Side-chain changes in a minibinder against a YCII-related domain-containing protein

The target is a YCII-related domain-containing protein: MASGAVTVPPGKYEFLVVVHDKPGMLEKRLEVRGQHFDNMKPNVESGNWKMGGAILNSVPKDDSPSSLDFAGSTLVCIADSVEQVRENLSKDIYATSGVWDMDKVQIYPFKAAFRFN

The starting minibinder is: SKLSKEEKEALISLLEEKTKGMKAKKVTVSELVNITQAALAKLGKGDKFTEEFLYGAVLMAMPHFGDEKNIAMNKIVDYIAETIYNYN

Computed backbone of the complex, before any changes:
């Protein structure tokens, strides 16, 4: 359903985020995943977060629930600055519960050329 | 699609039954994912969709885009079922 040209509000910028989980955090990630998705609602609703997903250690074998070898998270978002992006991420349950390795988060200014469904 | 058109309609019916009386404004993503997983399992499709996909499908169905203030639960259910039906 989502496709087409990318727009960014005046005075705002796009950012690409890659954040890996700390070692040994799979069980905690799964425990708090529901809260993580609930936490995302305001940013998704406002349009500040344009794409999000899990980073995996390997290509899944199939679509079964056990097929995903989680390594972290990625995000494309709209914000004023790298600092604003980092602040917004720091409020997420994955950050506050210690799932994400926030000391190593990667935040890149980004210009999306296209998005497809 | 991993569902037939008949299975899509059955999924809608199951989701409508299990969400009866729920308010879209009050339901959590986790609640809807749990309901959706149970419905898919009842259709023999519990192994066909990753949990992360289902979380995303539910998140995108919630009344959070376009500023729709009176989204009825049946529209959310239809959106979830359509998303699942179109997944290859």

All structures and effects on binding here are computed, not measured, and reflect how a prediction model judges the interface.

The first candidate changes the binder's Asp47 to Gln, and predicted binding goes down. Asp47 sits in a loop and only grazes the target's Asp63, Ser64 and Pro65. With Gln, the binder has no reliable modelled position on the target, which such light contacts do not explain. Asp47 stays.

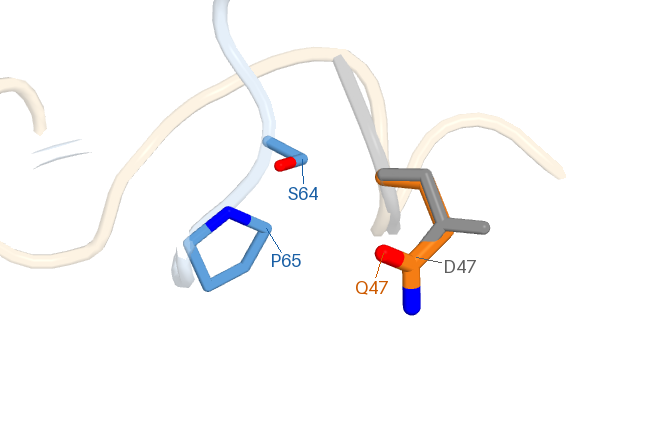
Asp47 (gray) to Gln (orange), overlaid on the earlier pose, with target Ser64 and Pro65 in blue. Each close-up shows one of several predicted models, with close polar atoms joined by dashes; the description keeps to bonds found in a majority of the models.

As a result of changing Glu51 to Phe in the binder's third helix, predicted affinity is neither gained nor lost. Glu51 forms a salt bridge with target Arg33, whereas the uncharged ring lies against Arg33, Gly34 and Phe37. The binder shifts: its Asp47 gains hydrogen bonds to target Ser66, while its Lys2 and Val29 lose contacts. These effects may cancel, and Glu51 stays.

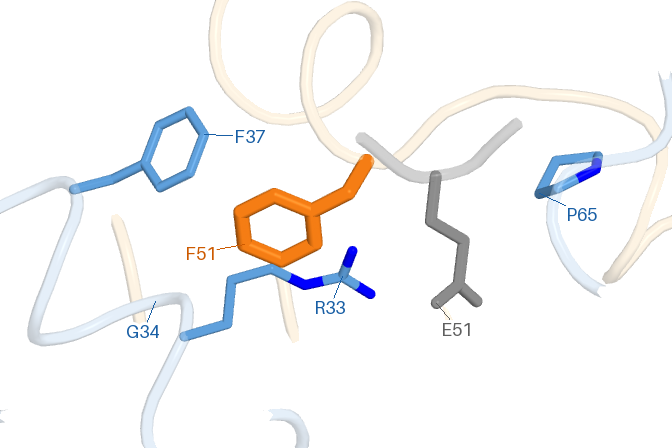
Glu51 to Phe, with target Arg33, Gly34, Phe37 and Pro65.

Changing the binder's loop residue Thr50 to Ser is expected to leave binding about the same. Thr50 touches target Asp63 and Leu68, and its backbone hydrogen-bonds to that of Asp63. Ser, a methyl group smaller, rests against target Pro65 instead, apparently an even trade. The starting design stands.

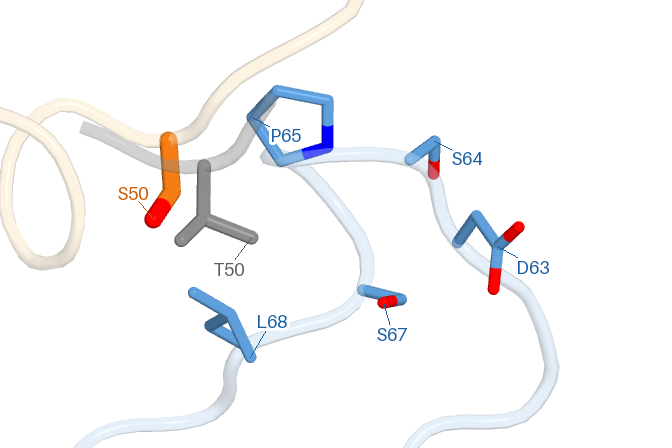
Thr50 to Ser, with target Asp63, Pro65, Leu68 and their neighbors.

With the starting design as the baseline, changing the binder's Pro63 to Ala raises predicted affinity. This proline in the third helix only brushes target Glu45, while Ala makes a nonpolar contact with Val44. Alanine also suits a helix better, because it has the backbone NH that proline lacks. Either effect could help, and Ala63 is carried forward.

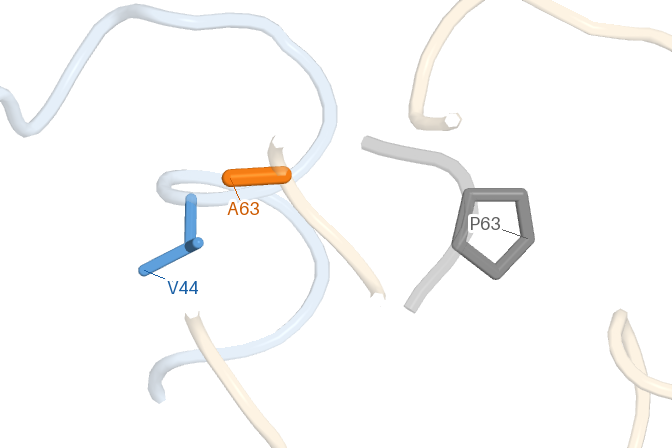
Pro63 to Ala, with the old binder overlaid on the new pose beside target Val44.

In this binder, changing Phe49 to Ser and Glu51 to Arg together sharply reduces predicted binding. Phe49, in a loop, hardly reaches target Pro65, while Glu51 pairs with target Arg33. The candidate finds no convincing docked position. Two facing arginines may repel, or the loop may need its aromatic ring. Both changes are dropped.

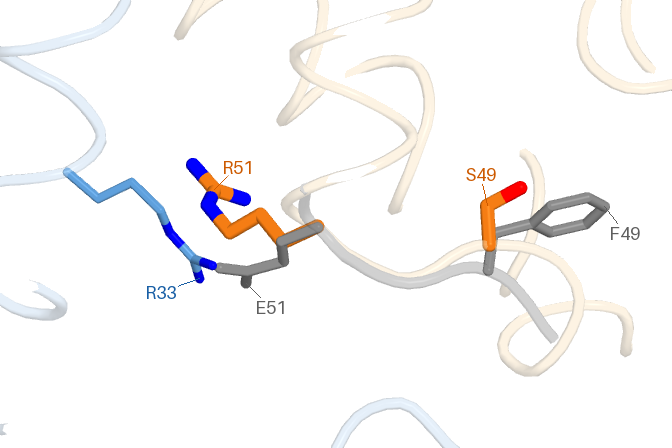
Phe49 to Ser and Glu51 to Arg, overlaid on the earlier pose beside target Arg33.

With Thr50 to Ser in place alongside Ala63, predicted binding is about the same as for the best design so far. Here Thr50 touches target Pro65 and Leu68, and Ser keeps only Pro65. The Leu68 contact seems to count for little, and the change is not kept.

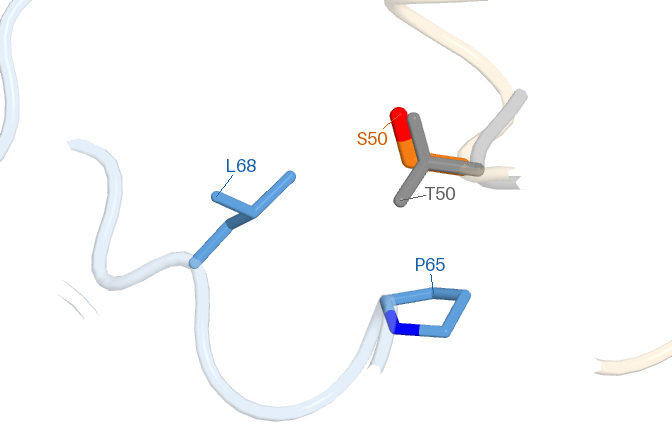
Thr50 to Ser, with target Pro65 and Leu68.

If you change the binder's Gly66 to Lys, predicted binding goes up. This loop glycine scarcely meets target Glu45, but lysine lies against it. Their opposite charges may help, although no salt bridge appears. Elsewhere, binder Thr50 regains its backbone hydrogen bond to target Asp63, and target Lys41 gains a contact with binder Leu59 while losing a hydrogen bond to Val27. Lys66 is kept.

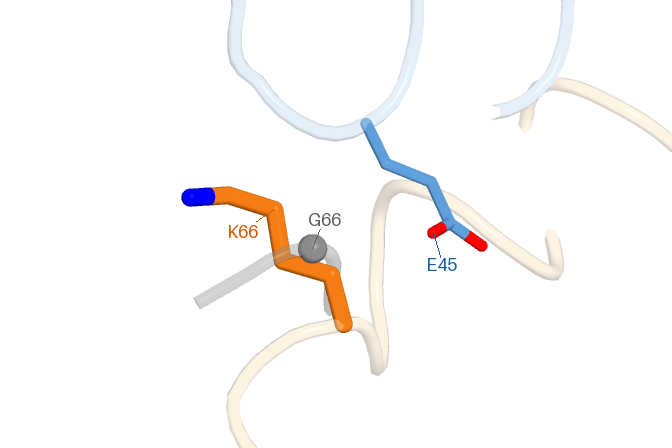
Gly66 to Lys, with target Glu45.

As a result of changing the binder's Thr28 to Lys and Tyr55 to Ala, a great deal of predicted affinity is gained. Lys28 reaches from its loop to the acidic target Asp38, which Thr only skimmed. In the third helix, Tyr55 covered target Arg33, Gly34 and Phe37, whereas Ala touches only Phe37.

Binder Val33 and Glu51 now also meet that ring, so the smaller side chain may let its neighbors close in. Meanwhile, binder Lys2 and Thr50 lose their bonds to target Asp63. Neither change can be credited alone, and both are carried forward.

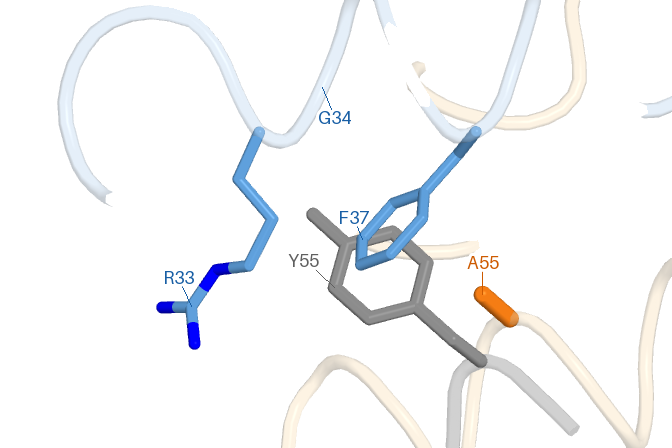
Tyr55 to Ala, with target Arg33, Gly34 and Phe37.

If the binder's Glu52 were changed to Ser, binding is predicted to be badly compromised. From the third helix, Glu52 forms a salt bridge with target Arg33 and lies against Phe37 and Phe70. Ser makes only glancing contact with Arg33 and Phe37, probably lacking both the reach and the charge this site needs. Glu52 stays.

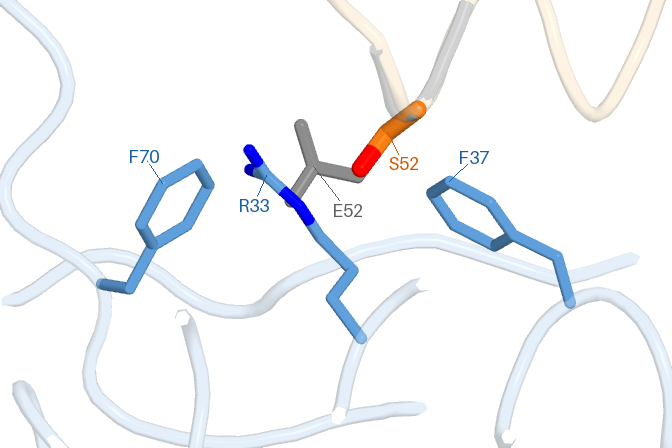
Glu52 to Ser, with target Arg33, Phe37 and Phe70.

Against the best design so far, changing the binder's Glu51 to Pro keeps predicted affinity at baseline. Proline gives up the salt bridge but still touches target Arg33 and Phe37. This suggests that the charge at position 51 is dispensable, and the first turn of a helix often tolerates proline. The change is not adopted.

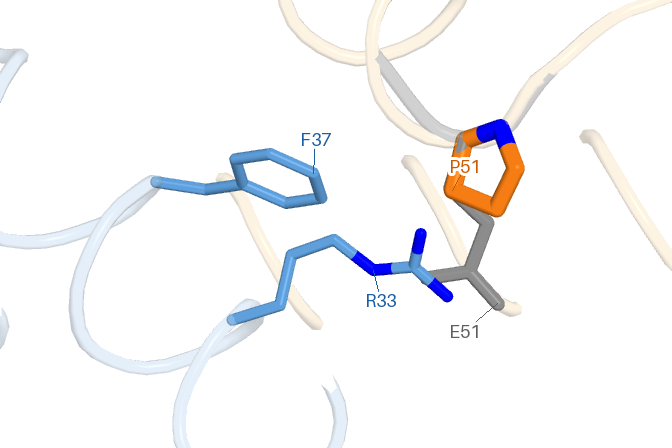
Glu51 to Pro, with target Arg33 and Phe37.

In this binder, Asp47 to Trp greatly reduces predicted binding. Asp47 only skims target Ser64 and Pro65, yet with Trp the model cannot place the binder reliably. The bulky ring may disturb the loop's own shape. Asp47 remains.

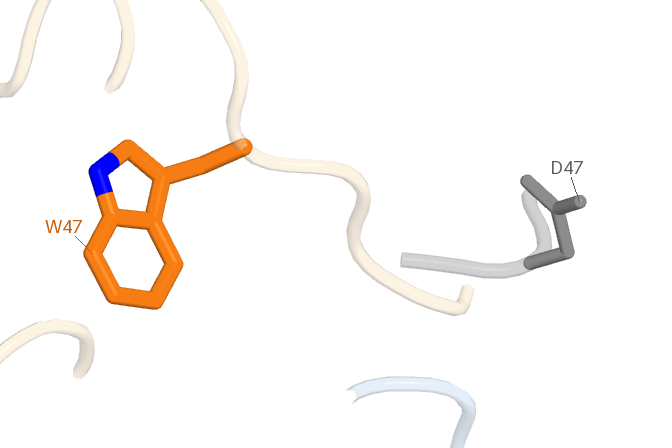
Asp47 to Trp, overlaid on the earlier pose, with no target residue close enough to draw.

With the binder's Glu52 changed to Trp, predicted binding is much weaker than for the best design so far. Trp lies against target Gly53 and Ala54, abandoning Arg33, Phe37 and Phe70. Bulk appears to be no substitute for the salt bridge and fit of glutamate, even with a new hydrogen bond from binder Lys2 to the backbone of target Asp63. The change is dropped.

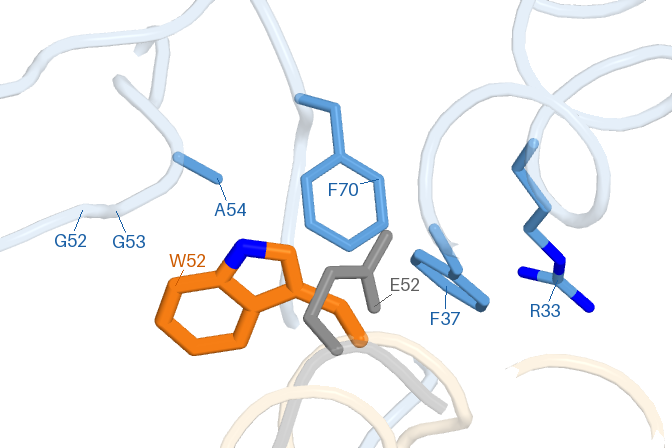
Glu52 to Trp, with target Arg33, Phe37, Gly53, Ala54 and Phe70.

If you change the binder's Thr50 to Trp, predicted binding goes down steeply. Thr50 fits against target Pro65 and Leu68, while the Trp candidate has no dependable bound arrangement. There may be room for only a small side chain beside this stretch of the target, and Trp is set aside.

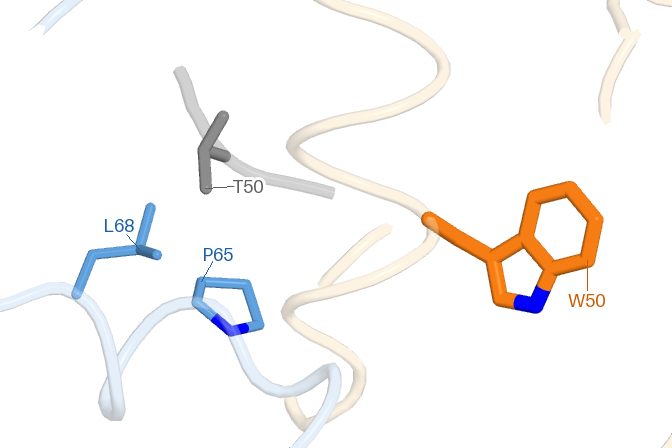
Thr50 to Trp, overlaid on the earlier pose beside target Pro65 and Leu68.

When the binder's Val27 is changed to Ile, predicted affinity is neither gained nor lost. This loop valine just brushes target Lys41, and the slightly larger Ile makes no lasting contact, so little seems to be at stake. Val27 stays.

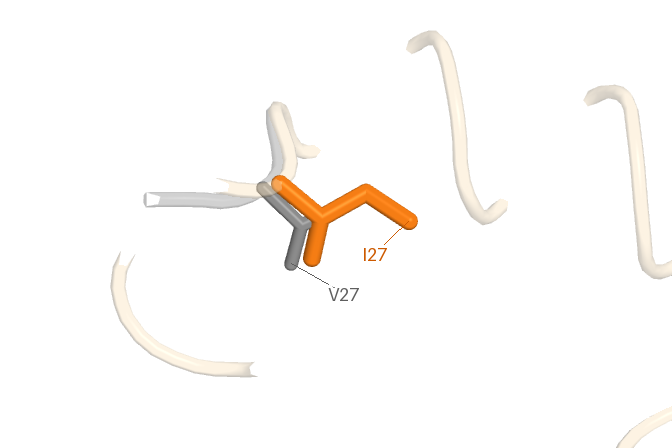
Val27 to Ile, with no target residue close enough to draw.

Changing the binder's Asp47 to Ile is expected to compromise binding severely. The faint contacts with target Ser64 and Pro65 give way to a complex that cannot be modelled with confidence. A branched, nonpolar side chain may suit this loop poorly, and it is not kept.

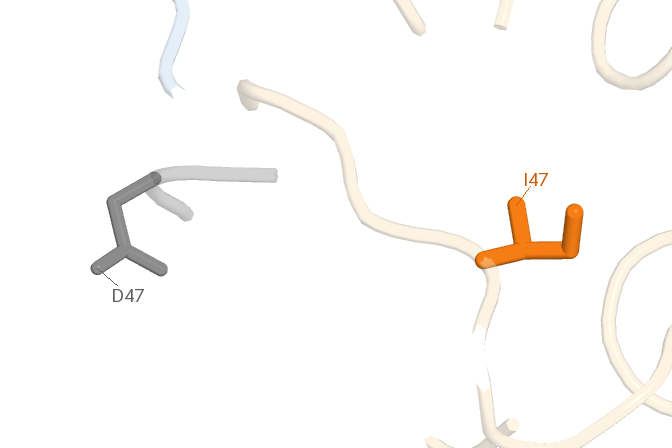
Asp47 to Ile, overlaid on the earlier pose, with no target residue near enough to show.

Relative to the best design so far, changing the binder's Ala55 to Tyr and Lys66 to Ser lowers predicted affinity by a wide margin. Tyr again covers target Arg33, Gly34 and Phe37, while binder Val33 and Glu51 lose Phe37 and Glu52 no longer lies against Arg33. Ser66 touches target Glu45 and hydrogen-bonds to its backbone, but carries no charge. Crowding by Tyr is plausible, though its effect cannot be separated from that of Ser. Neither is kept.

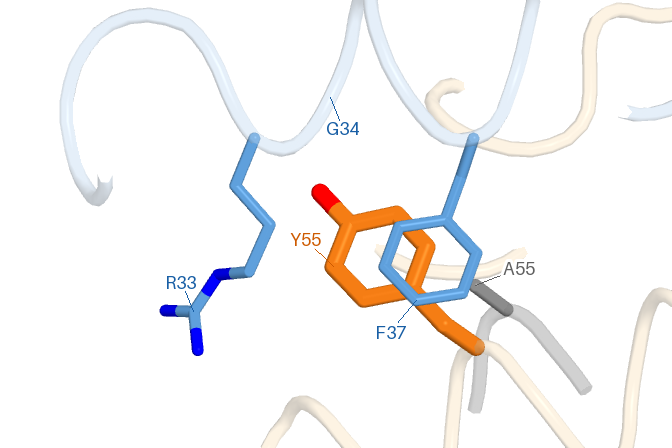
Ala55 to Tyr, with target Arg33, Gly34 and Phe37.

In this binder, Lys2 to His does not appreciably alter predicted binding. Lys2, in a loop at the start of the chain, only grazes target Asp63 here, and His holds no consistent contact. There seems to be little to lose, and Lys2 stays.

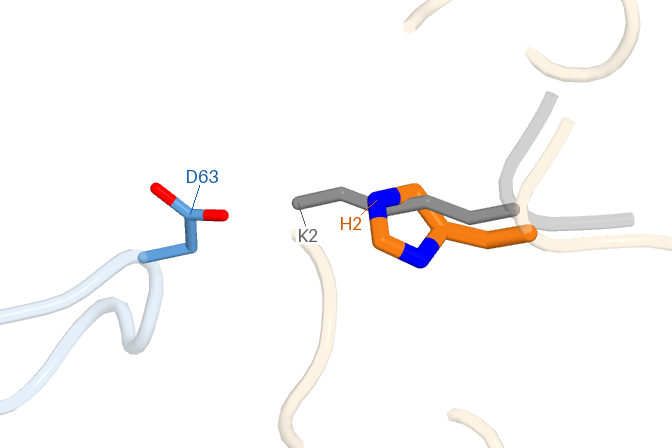
Lys2 to His, with target Asp63.

With the binder's Asp47 changed to Asn, predicted binding is about the same as for the best design so far. Both residues lightly touch target Ser64 and Pro65. Asn has nearly the shape of Asp without the charge, so its contrast with Gln, Trp and Ile suggests that the loop needs a short, polar side chain. Asp47 is retained.

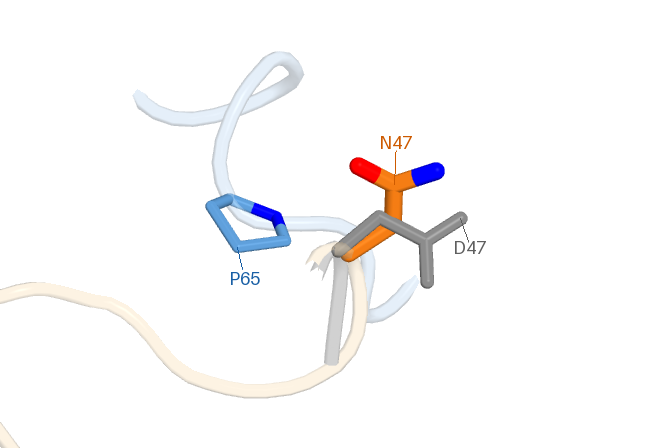
Asp47 to Asn, with target Pro65.

If you change Thr50 to Ser in the binder that now also carries Lys28, Ala55 and Lys66, predicted binding goes up. Ser again keeps target Pro65 and gives up Leu68. Binder Lys2 recovers its salt bridge with target Asp63, while binder Glu52 loses contact with Phe37. The same change was neutral twice before, so its benefit probably depends on the surrounding residues. Ser50 is kept.

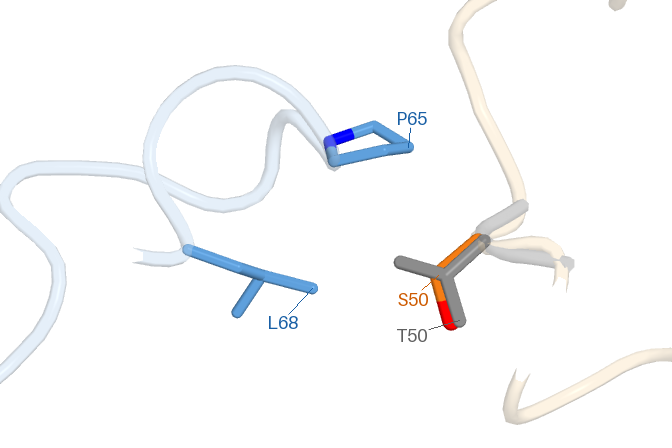
Thr50 to Ser, with target Pro65 and Leu68.

The best design overall combines Lys28, Ser50, Ala55, Ala63 and Lys66. Its interface is confidently modelled, and it is predicted to bind far better than the start.

Its sequence is: SKLSKEEKEALISLLEEKTKGMKAKKVKVSELVNITQAALAKLGKGDKFSEEFLAGAVLMAMAHFKDEKNIAMNKIVDYIAETIYNYN

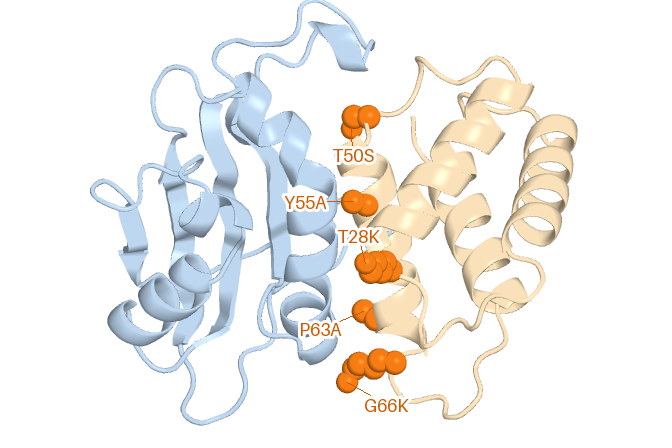
The final complex, with the target pale blue, the binder pale orange and the side chains that differ from the start as orange spheres.

The predictions favor a binder that fits closely along the target's helical surface from Arg33 to Glu45. Binder Glu51 and Glu52 both pair with target Arg33, but Glu52, which also meets Phe70, appears much harder to replace. Binder Val29, Val33, Glu51 and a small Ala55 gather around target Phe37. Further along, the binder's nonpolar Leu59 covers target Met40, Lys41 and Val44, with Met62 also against Lys41, and Ala is preferred to Pro at binder position 63.

Near the target's acidic residues, the favored design places lysines: Lys66 by Glu45, Lys2 by Asp63 and Lys28 by Asp38, which also hydrogen-bonds with binder Val29 and Ser30. The gain from Lys28 and Ala55 is established only for the pair. In the binder loop facing target Pro65, the predictions favor Asp or Asn at 47 and a small residue at 50, with Ser best in the final setting. They disfavor Gln, Ile or Trp at 47, Trp at 50, and Ser or Trp at 52, as well as Ser49 combined with Arg51 and Tyr55 combined with Ser66.